# Side-chain edits in a minibinder against ribosomal protein bL25

A strand tyrosine, followed by a glycine-proline-glycine loop, marks the site examined here on the L25 domain-containing large ribosomal subunit protein bL25 from Actinomycetes. Nearby strands present valine, histidines and acidic residues. All structures and binding effects described here were predicted by computation, and none was measured.

Target sequence: MATHKLEAAARTGFGKGAARKLRRAERVPAVIYGPGIEPVHISLPGQETFLLLREPGVTFEISIDGADAVVVAPKQVQRDPITGFLEHVDLMPVKGE

Starting 88-residue minibinder: PYIERIVEYDGDTYTYVIYVAFADRRPNGDYTVLARIRVYENGGRPDYYFYEFHIDRRGNVRLIAADDDDDALDVEEIARDVLRLVRQ

Co-folded model of the target and the binder:
Amino acid sequence: MATHKLEAAARTGFGKGAARKLRRAERVPAVIYGPGIEPVHISLPGQETFLLLREPGVTFEISIDGADAVVVAPKQVQRDPITGFLEHVDLMPVKGE
Amino acid sequence: PYIERIVEYDGDTYTYVIYVAFADRRPNGDYTVLARIRVYENGGRPDYYFYEFHIDRRGNVRLIAADDDDDALDVEEIARDVLRLVRQ
């Protein structure tokens, strides 16, 4: 199991075109969710996240806007069926067992 | 499980497919629900939307966050679809 650090930003923009704007800035929309926690809507660095997702069993140490990190694992990944670029990433916490 | 609906709006045909990605039941009986919506306009390339709903113990559904404000998508219909999927 390999754990990599990622710097995330809390999402402040929603609505039509918000996700497209993020992707144009080379960021991918993502969400952290799990039992008993409030969902957290973030963006991740697009190219770095894309490359790291090639590793089976990868986990991420995510710092949101410089805050204390949380360790998460990919739950689902949505990709553009033609280009293969990341559309959205679902993440679930793995520490705190 | 998913729900598929076809909507005609302003001369265009929209197909949307609704999935519940995650549902978390709180101790007080409320739900946090994350739903994914795949939308096709006139059979074209899909768009993907991600919605967060809160469902209270009385069944009232409130939209907390959404990637979409498209006039063709009726949020109240989506909320009813989401509630139905959660109760299956």
């Amino acid at each position: 199991m390999a754990t990599h650090k990622l710097e995330a930003a809390a999402r402040t923009g929603f609505g039509k075109g918000a996700a497209r704007k993020l992707r144009r800035a080379e960021r991918v929309p993502a969400v952290i969710y799990g039992p008993g926690i409030e969902p957290v809507h973030i963006s991740l660095p697009g190219q770095e996240t894309f490359l790291l997702l090639r590793e089976p069993g990868v986990t991420f140490e995510i710092s949101i806007d410089g805050a204390d990190a949380v360790v998460v694992a990919p739950k689902q990944v949505q990709r553009d069926p033609i280009t293969g670029f990341l559309e959205h990433v679902d993440l679930m916490p793995v520490k705190g067992e | 499980p998913y729900i598929e609906r076809i909507v005609e709006y302003d001369g265009d045909t929209y197909t949307y497919v609704i999935y519940v990605a995650f549902a978390d039941r709180r101790p007080n009986g409320d739900y946090t629900v994350l739903a994914r919506i795949r939308v096709y306009e006139n059979g074209g390339r899909p768009d993907y939307y991600f919605y967060e709903f809160h469902i209270d113990r009385r069944g009232n559904v409130r939209l907390i966050a959404a990637d979409d404000d498209d006039d063709a998508l009726d949020v109240e219909e989506i909320a009813r679809d989401v509630l139905r999927l959660v109760r299956q």

The binder met the target mainly through its strands. Its Phe22 and Leu34 lay against target Tyr33, its Phe50 covered target Val31, His88 and Asp90, and its Arg36 paired with target Asp90. Each mutant was compared with the working design, meaning the best binder up to that point. All edits were in the binder.

## 1. F50S and E52Y

Predicted binding under F50S and E52Y was impaired. Binder Phe50 had covered target Val31 and His88, while binder Glu52 had hydrogen-bonded to target His41. The mutant could not be placed reliably, perhaps because serine left the aromatic ring's space unfilled.

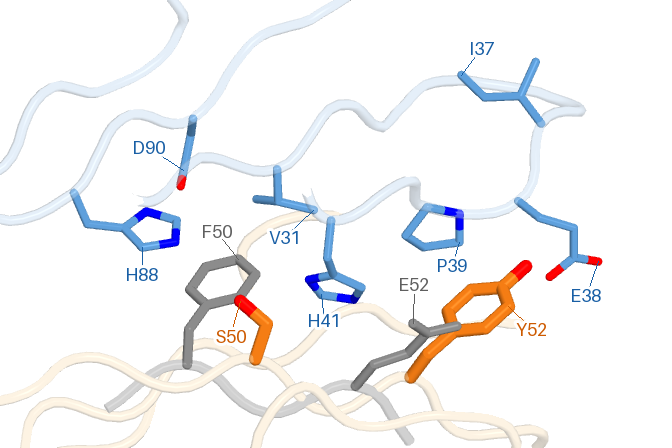
F50S and E52Y, with old side chains gray, new ones orange, and target residues including Val31, His41 and His88 blue. The close-ups each come from a single predicted structure, whose polar contacts are dashed; the description keeps to bonds found in a majority of the models.

## 2. A21L and L34V

With A21L and L34V, the binder was predicted to underperform the working design. Binder Ala21 had grazed target Tyr33, and binder Leu34 had rested on target Tyr33 and Pro39. No dependable arrangement emerged, so crowding by leucine and lost reach with valine both remained possible causes.

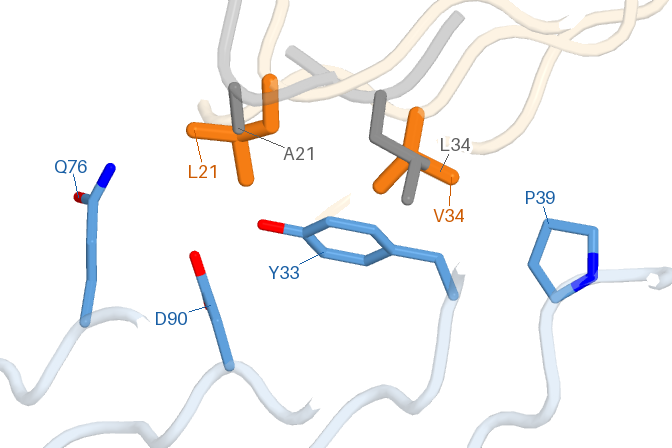
A21L and L34V near target Tyr33, Pro39 and Asp90.

## 3. L34H, R36L and Y48V

The binder with L34H, R36L and Y48V was expected to bind far less avidly than the working design. Its placement was uncertain. Leucine could not reproduce binder Arg36's salt bridge to target Asp90 or hydrogen bond to target Gln76, and the other edits may have disturbed packing against target Tyr33 and Glu87.

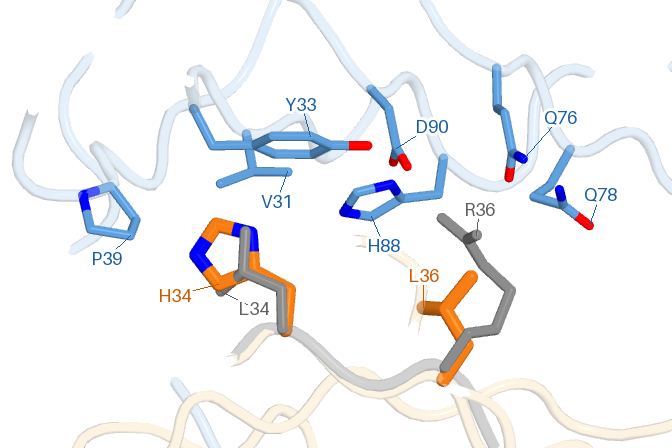
R36L and L34H, laid onto the earlier pose, near target Tyr33, Gln76 and Asp90.

## 4. R26D and A65S

Carrying R26D and A65S, the modelled binder bound less readily. Binder Arg26 had paired with target Glu38, and binder Ala65 had touched target His41. Aspartate may have introduced repulsion, although the complex was too uncertain to confirm this.

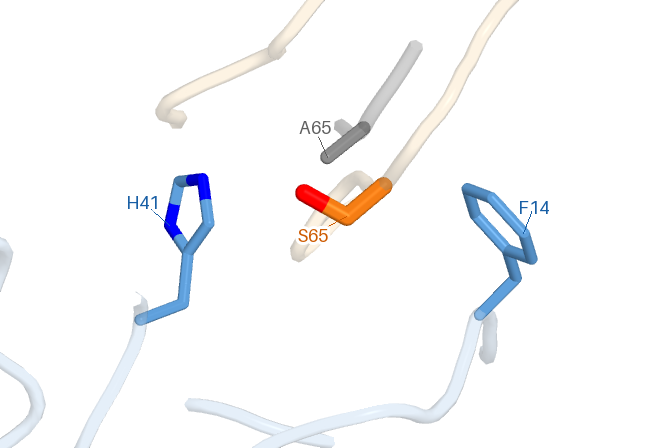
A65S beside target Phe14 and His41.

## 5. D24S and A66V

For D24S and A66V, binding was expected to hold. Serine gave up binder Asp24's contacts with target Pro35 and Gly36, which suggested that they were dispensable. Valine kept the hydrogen bond to target Gly15, a backbone interaction needing no particular side chain. Neither edit was retained.

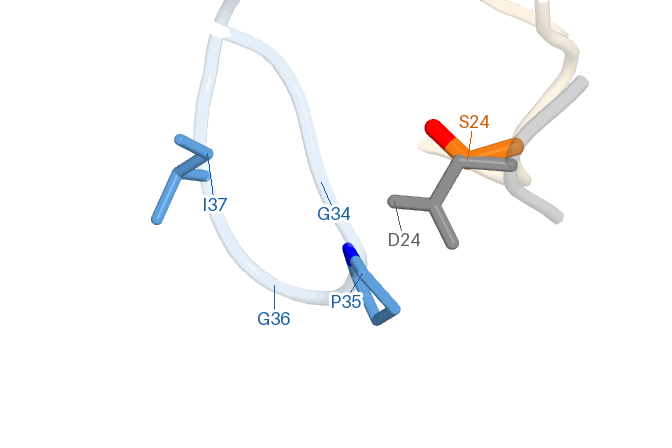
D24S beside target Pro35 and Gly36.

## 6. R26H and D67N

The predicted effect of R26H and D67N on binding was negative. Salt bridges to target Glu38 and Arg11 disappeared. Binder Asn67 instead hydrogen-bonded to target Arg11 and His88, and the adjoining binder loop rearranged its bonds around target Gly15 and Ala19. These contacts apparently did not repay the lost charge pairing.

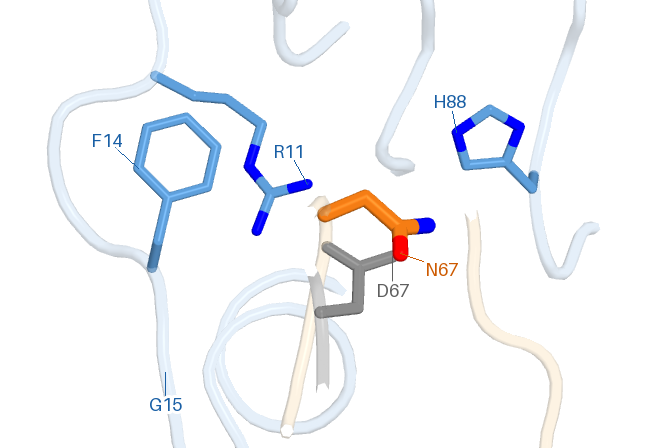
D67N near target Arg11, Gly15 and His88.

## 7. F22Y, E52A and D69P

Computed binding under F22Y, E52A and D69P was severely impaired. The original residues had touched target Tyr33, His41 and Lys16, respectively. Without a trustworthy complex, the added hydroxyl, lost hydrogen bond and stiffened loop could not be told apart as causes.

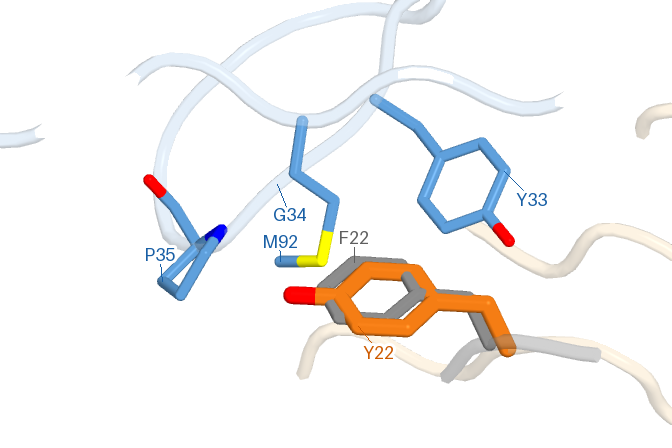
F22Y near target Tyr33, Pro35 and Met92.

## 8. Y40F and D67Y

With Y40F and D67Y, the binder was predicted to perform like the working design. Binder Tyr67 replaced a salt bridge to target Arg11 with packing against target Arg11, Ala19, Pro29 and His88, apparently an even trade. Binder position 40 made no lasting contact either way. The starting sequence remained the working design.

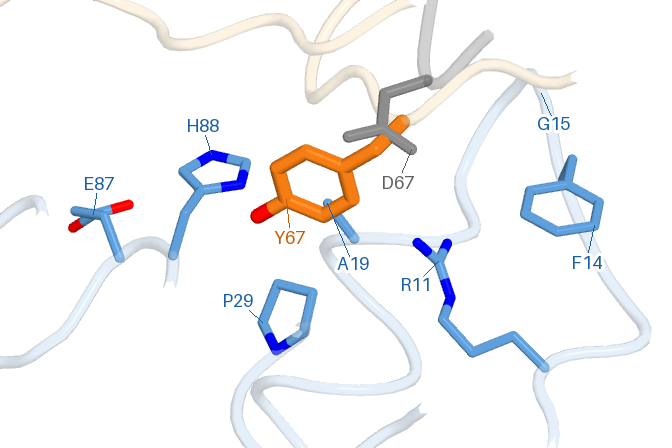
D67Y among target Arg11, Ala19, Pro29 and His88.

## 9. A21V and D68A

The binder with A21V and D68A was expected to bind more avidly than the working design. Binder Val21 settled against target Tyr33, which alanine had only brushed, while binder position 68 remained marginal. Binder Arg36 and Phe50 also gained contacts with target His88 and His41, respectively. Compact, strand-favoring valine may have fitted better than mutant 2's leucine, though neither was tested alone. Both edits were carried forward.

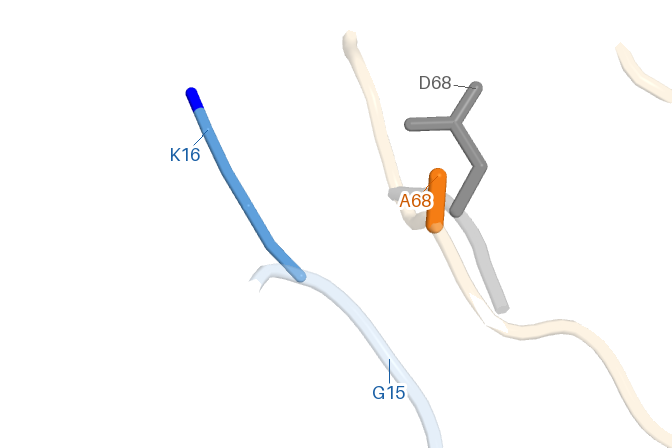
D68A beside target Gly15 and Lys16.

## 10. R36Q and D69Y

Given R36Q and D69Y, the modelled binder bound much less readily. No reliable placement was found. Binder Arg36 had linked target Gln76, His88 and Asp90, whereas binder Asp69 had scarcely reached target Lys16. The shorter, uncharged glutamine was therefore the likelier cause.

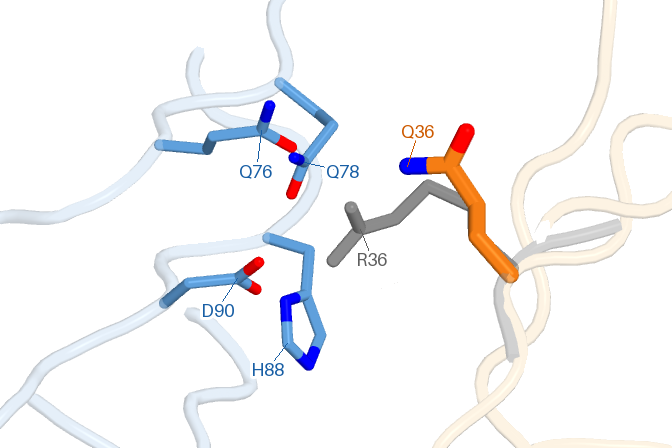
R36Q near target Gln76, Gln78, His88 and Asp90.

## 11. D47W and D67Y

For D47W and D67Y, binding was expected to rise. The binder shifted, laying Trp47, at a previously unengaged position, against target Gly15 and Lys16. Its Tyr67 met target Phe14 and His41, and its Glu41 paired with target Lys16, while salt bridges to target Arg11 and Glu38 were lost. D67Y had brought no gain in mutant 8, so tryptophan or the combination probably mattered; a flat ring can lie closely over glycine. Both edits were kept.

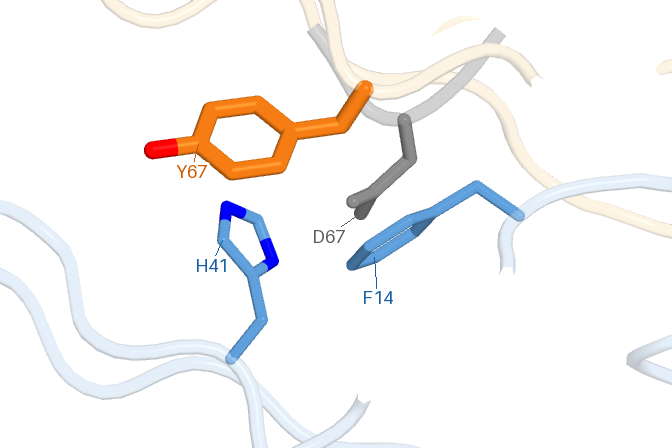
D67Y near target Phe14 and His41, with the old binder laid onto the new pose.

## 12. D24E and V82A

The computed effect of D24E and V82A on binding was positive. Binder Glu24 touched target Pro35 and bonded to the backbone of target Gly36 just as aspartate had, and position 82 in the binder's helix made no persistent contact. The contacts did not explain the gain. Both edits joined the working design.

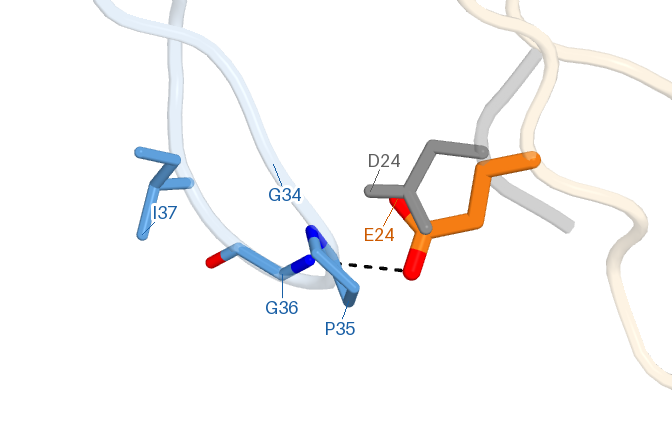
D24E beside target Pro35 and Gly36.

## 13. Y48W and F50W

Predicted binding under Y48W and F50W was greatly impaired. Binder Trp48 still touched target His88 but lost tyrosine's contact with target Gln78 and hydrogen bond to target Glu87. Binder Trp50 kept phenylalanine's partners. This pointed toward position 48, although strain from either larger ring was possible.

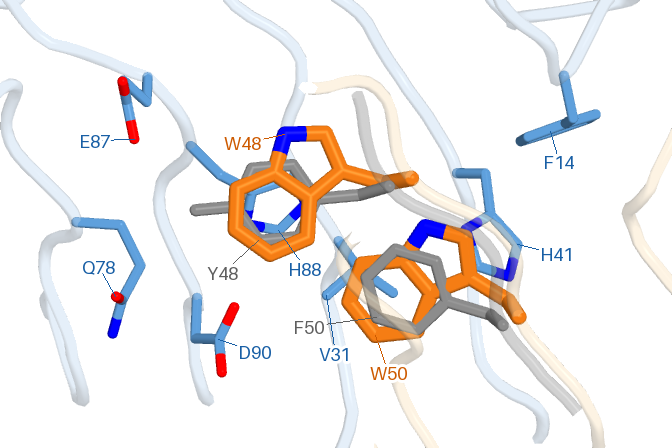
Y48W and F50W near target Val31, Gln78, Glu87 and His88.

## 14. F22M and F50Q

With F22M and F50Q, the binder was predicted to fall far short of the working design. The edits removed the rings facing target Tyr33 and Pro35 on one side and target Val31, His41 and His88 on the other. No convincing complex formed, plausibly because flexible side chains could not replace those broad surfaces.

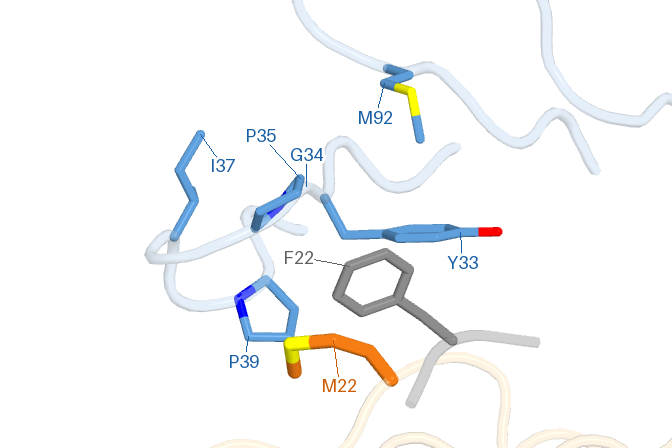
F22M near target Tyr33, Pro35 and Met92.

## 15. A23L, I37L and I64K

The binder with A23L, I37L and I64K was expected to bind more avidly than the working design. Binder Lys64 formed a new salt bridge with target Glu38, while neither leucine steadily engaged the target. Charge pairing was the visible explanation, but the leucines may have helped within the fold. All three edits were retained.

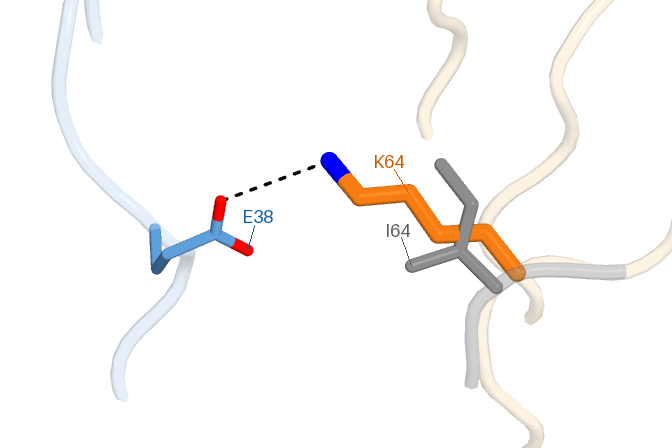
I64K beside target Glu38.

## 16. F22M and W47K

Bearing F22M and W47K, the modelled binder bound far less readily. Binder Met22 kept target Tyr33 but lost target Gly34, Pro35 and Met92. Binder Lys47 left target Gly15 and Lys16, possibly repelled by the latter. The binder shifted, and renewed salt bridges to target Glu38 and Asp80 evidently did not compensate.

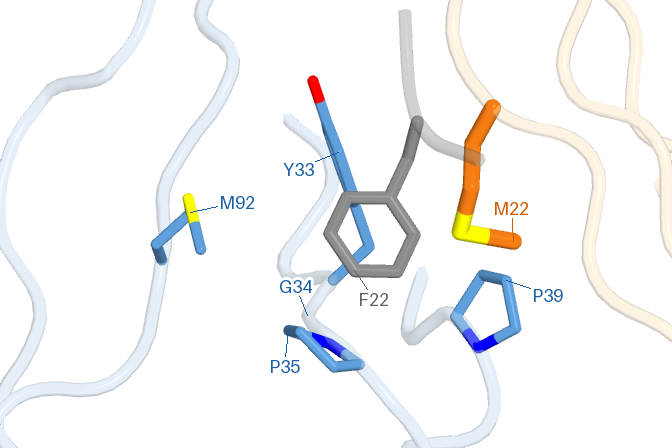
F22M with target Tyr33, Gly34, Pro35 and Met92.

## 17. K64E and Y67H

For K64E and Y67H, binding was expected to fall sharply. The charge reversal removed the salt bridge to target Glu38. Binder His67 hydrogen-bonded to target Arg11, His41 and His88, but the pose moved and binder Tyr48 lost its bond to target Glu87. The new polar contacts seemingly could not offset these losses.

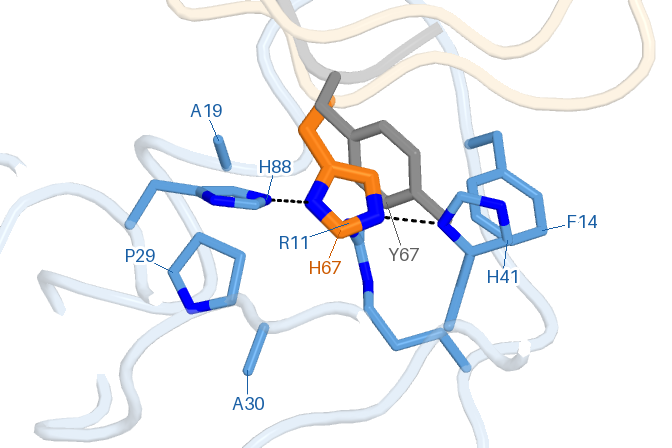
Y67H near target Arg11, Phe14, His41 and His88, with the old binder laid onto the new pose.

## 18. V21A, F22L and F50H

The predicted effect of V21A, F22L and F50H on binding was strongly negative. The edits shrank the side chains against target Tyr33 and made the ring facing target Val31 more polar. Weakened hydrophobic packing was a reasonable inference, though the mutant's position was unresolved.

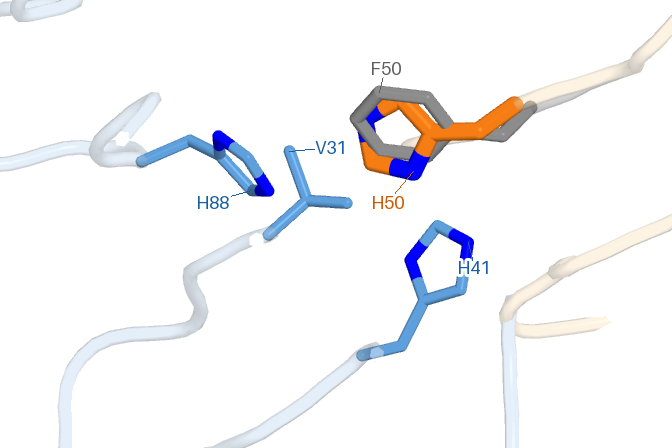
F50H, laid onto the earlier pose, near target Val31, His41 and His88.

## 19. F22L and E24D

Predicted binding under F22L and E24D was preserved. Both positions lost steady contact with the target, but binder Leu23 now reached target Tyr33 and Pro39, possibly compensating. This tolerance suggested that F22L alone did not account for mutant 18. The edits were not adopted.

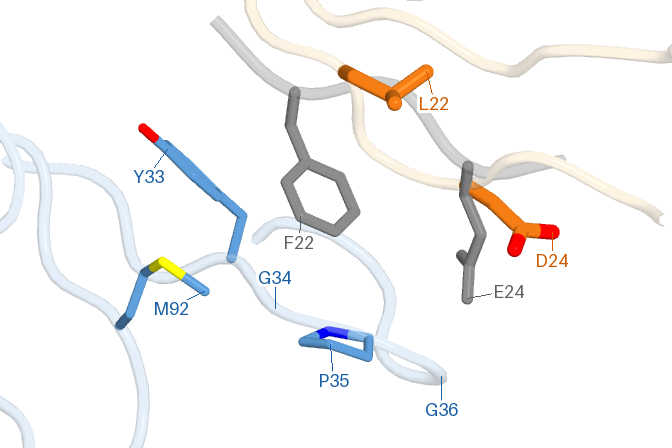
F22L and E24D near target Tyr33, Pro35 and Gly36.

## The resulting design and the target's preferences

Mutant 15 was the best design overall, with far better predicted binding than the start and a confidently modelled interface. It carried A21V, A23L, D24E, I37L, D47W, I64K, D67Y, D68A and V82A.

Final sequence: PYIERIVEYDGDTYTYVIYVVFLERRPNGDYTVLARLRVYENGGRPWYYFYEFHIDRRGNVRLKAAYADDDALDVEEIARDALRLVRQ

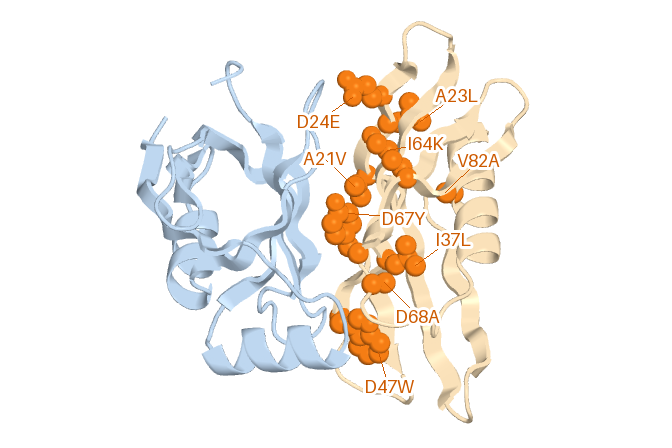
The final complex, with the target pale blue, the binder pale orange, and side chains that differ from the start as orange spheres.

Because edits always came in groups, the preferences of single positions were inferred. The predictions favored hydrophobic cover for target Tyr33 from binder Val21, Phe22 and Leu34, and phenylalanine at binder position 50 against target Val31, His41 and His88. They also favored extending this surface with binder Trp47 over target Gly15 and Lys16, together with binder Tyr67 beside target Phe14. The favored polar partners were binder Arg36 for target Asp90 and Gln76, binder Tyr48 for target Glu87, and binder Lys64 for target Glu38.

The predictions disfavored every mutant that replaced binder Leu34, Arg36, Tyr48 or Phe50, even with another aromatic residue, and those that turned a basic partner of target Glu38 into an acid. Binder position 24 was more forgiving, and position 22 accepted leucine in a mutant where a neighbor covered target Tyr33. Overall, they favored keeping the nonpolar patches covered and the target's acids paired, and avoiding the trade of those contacts for extra hydrogen bonds.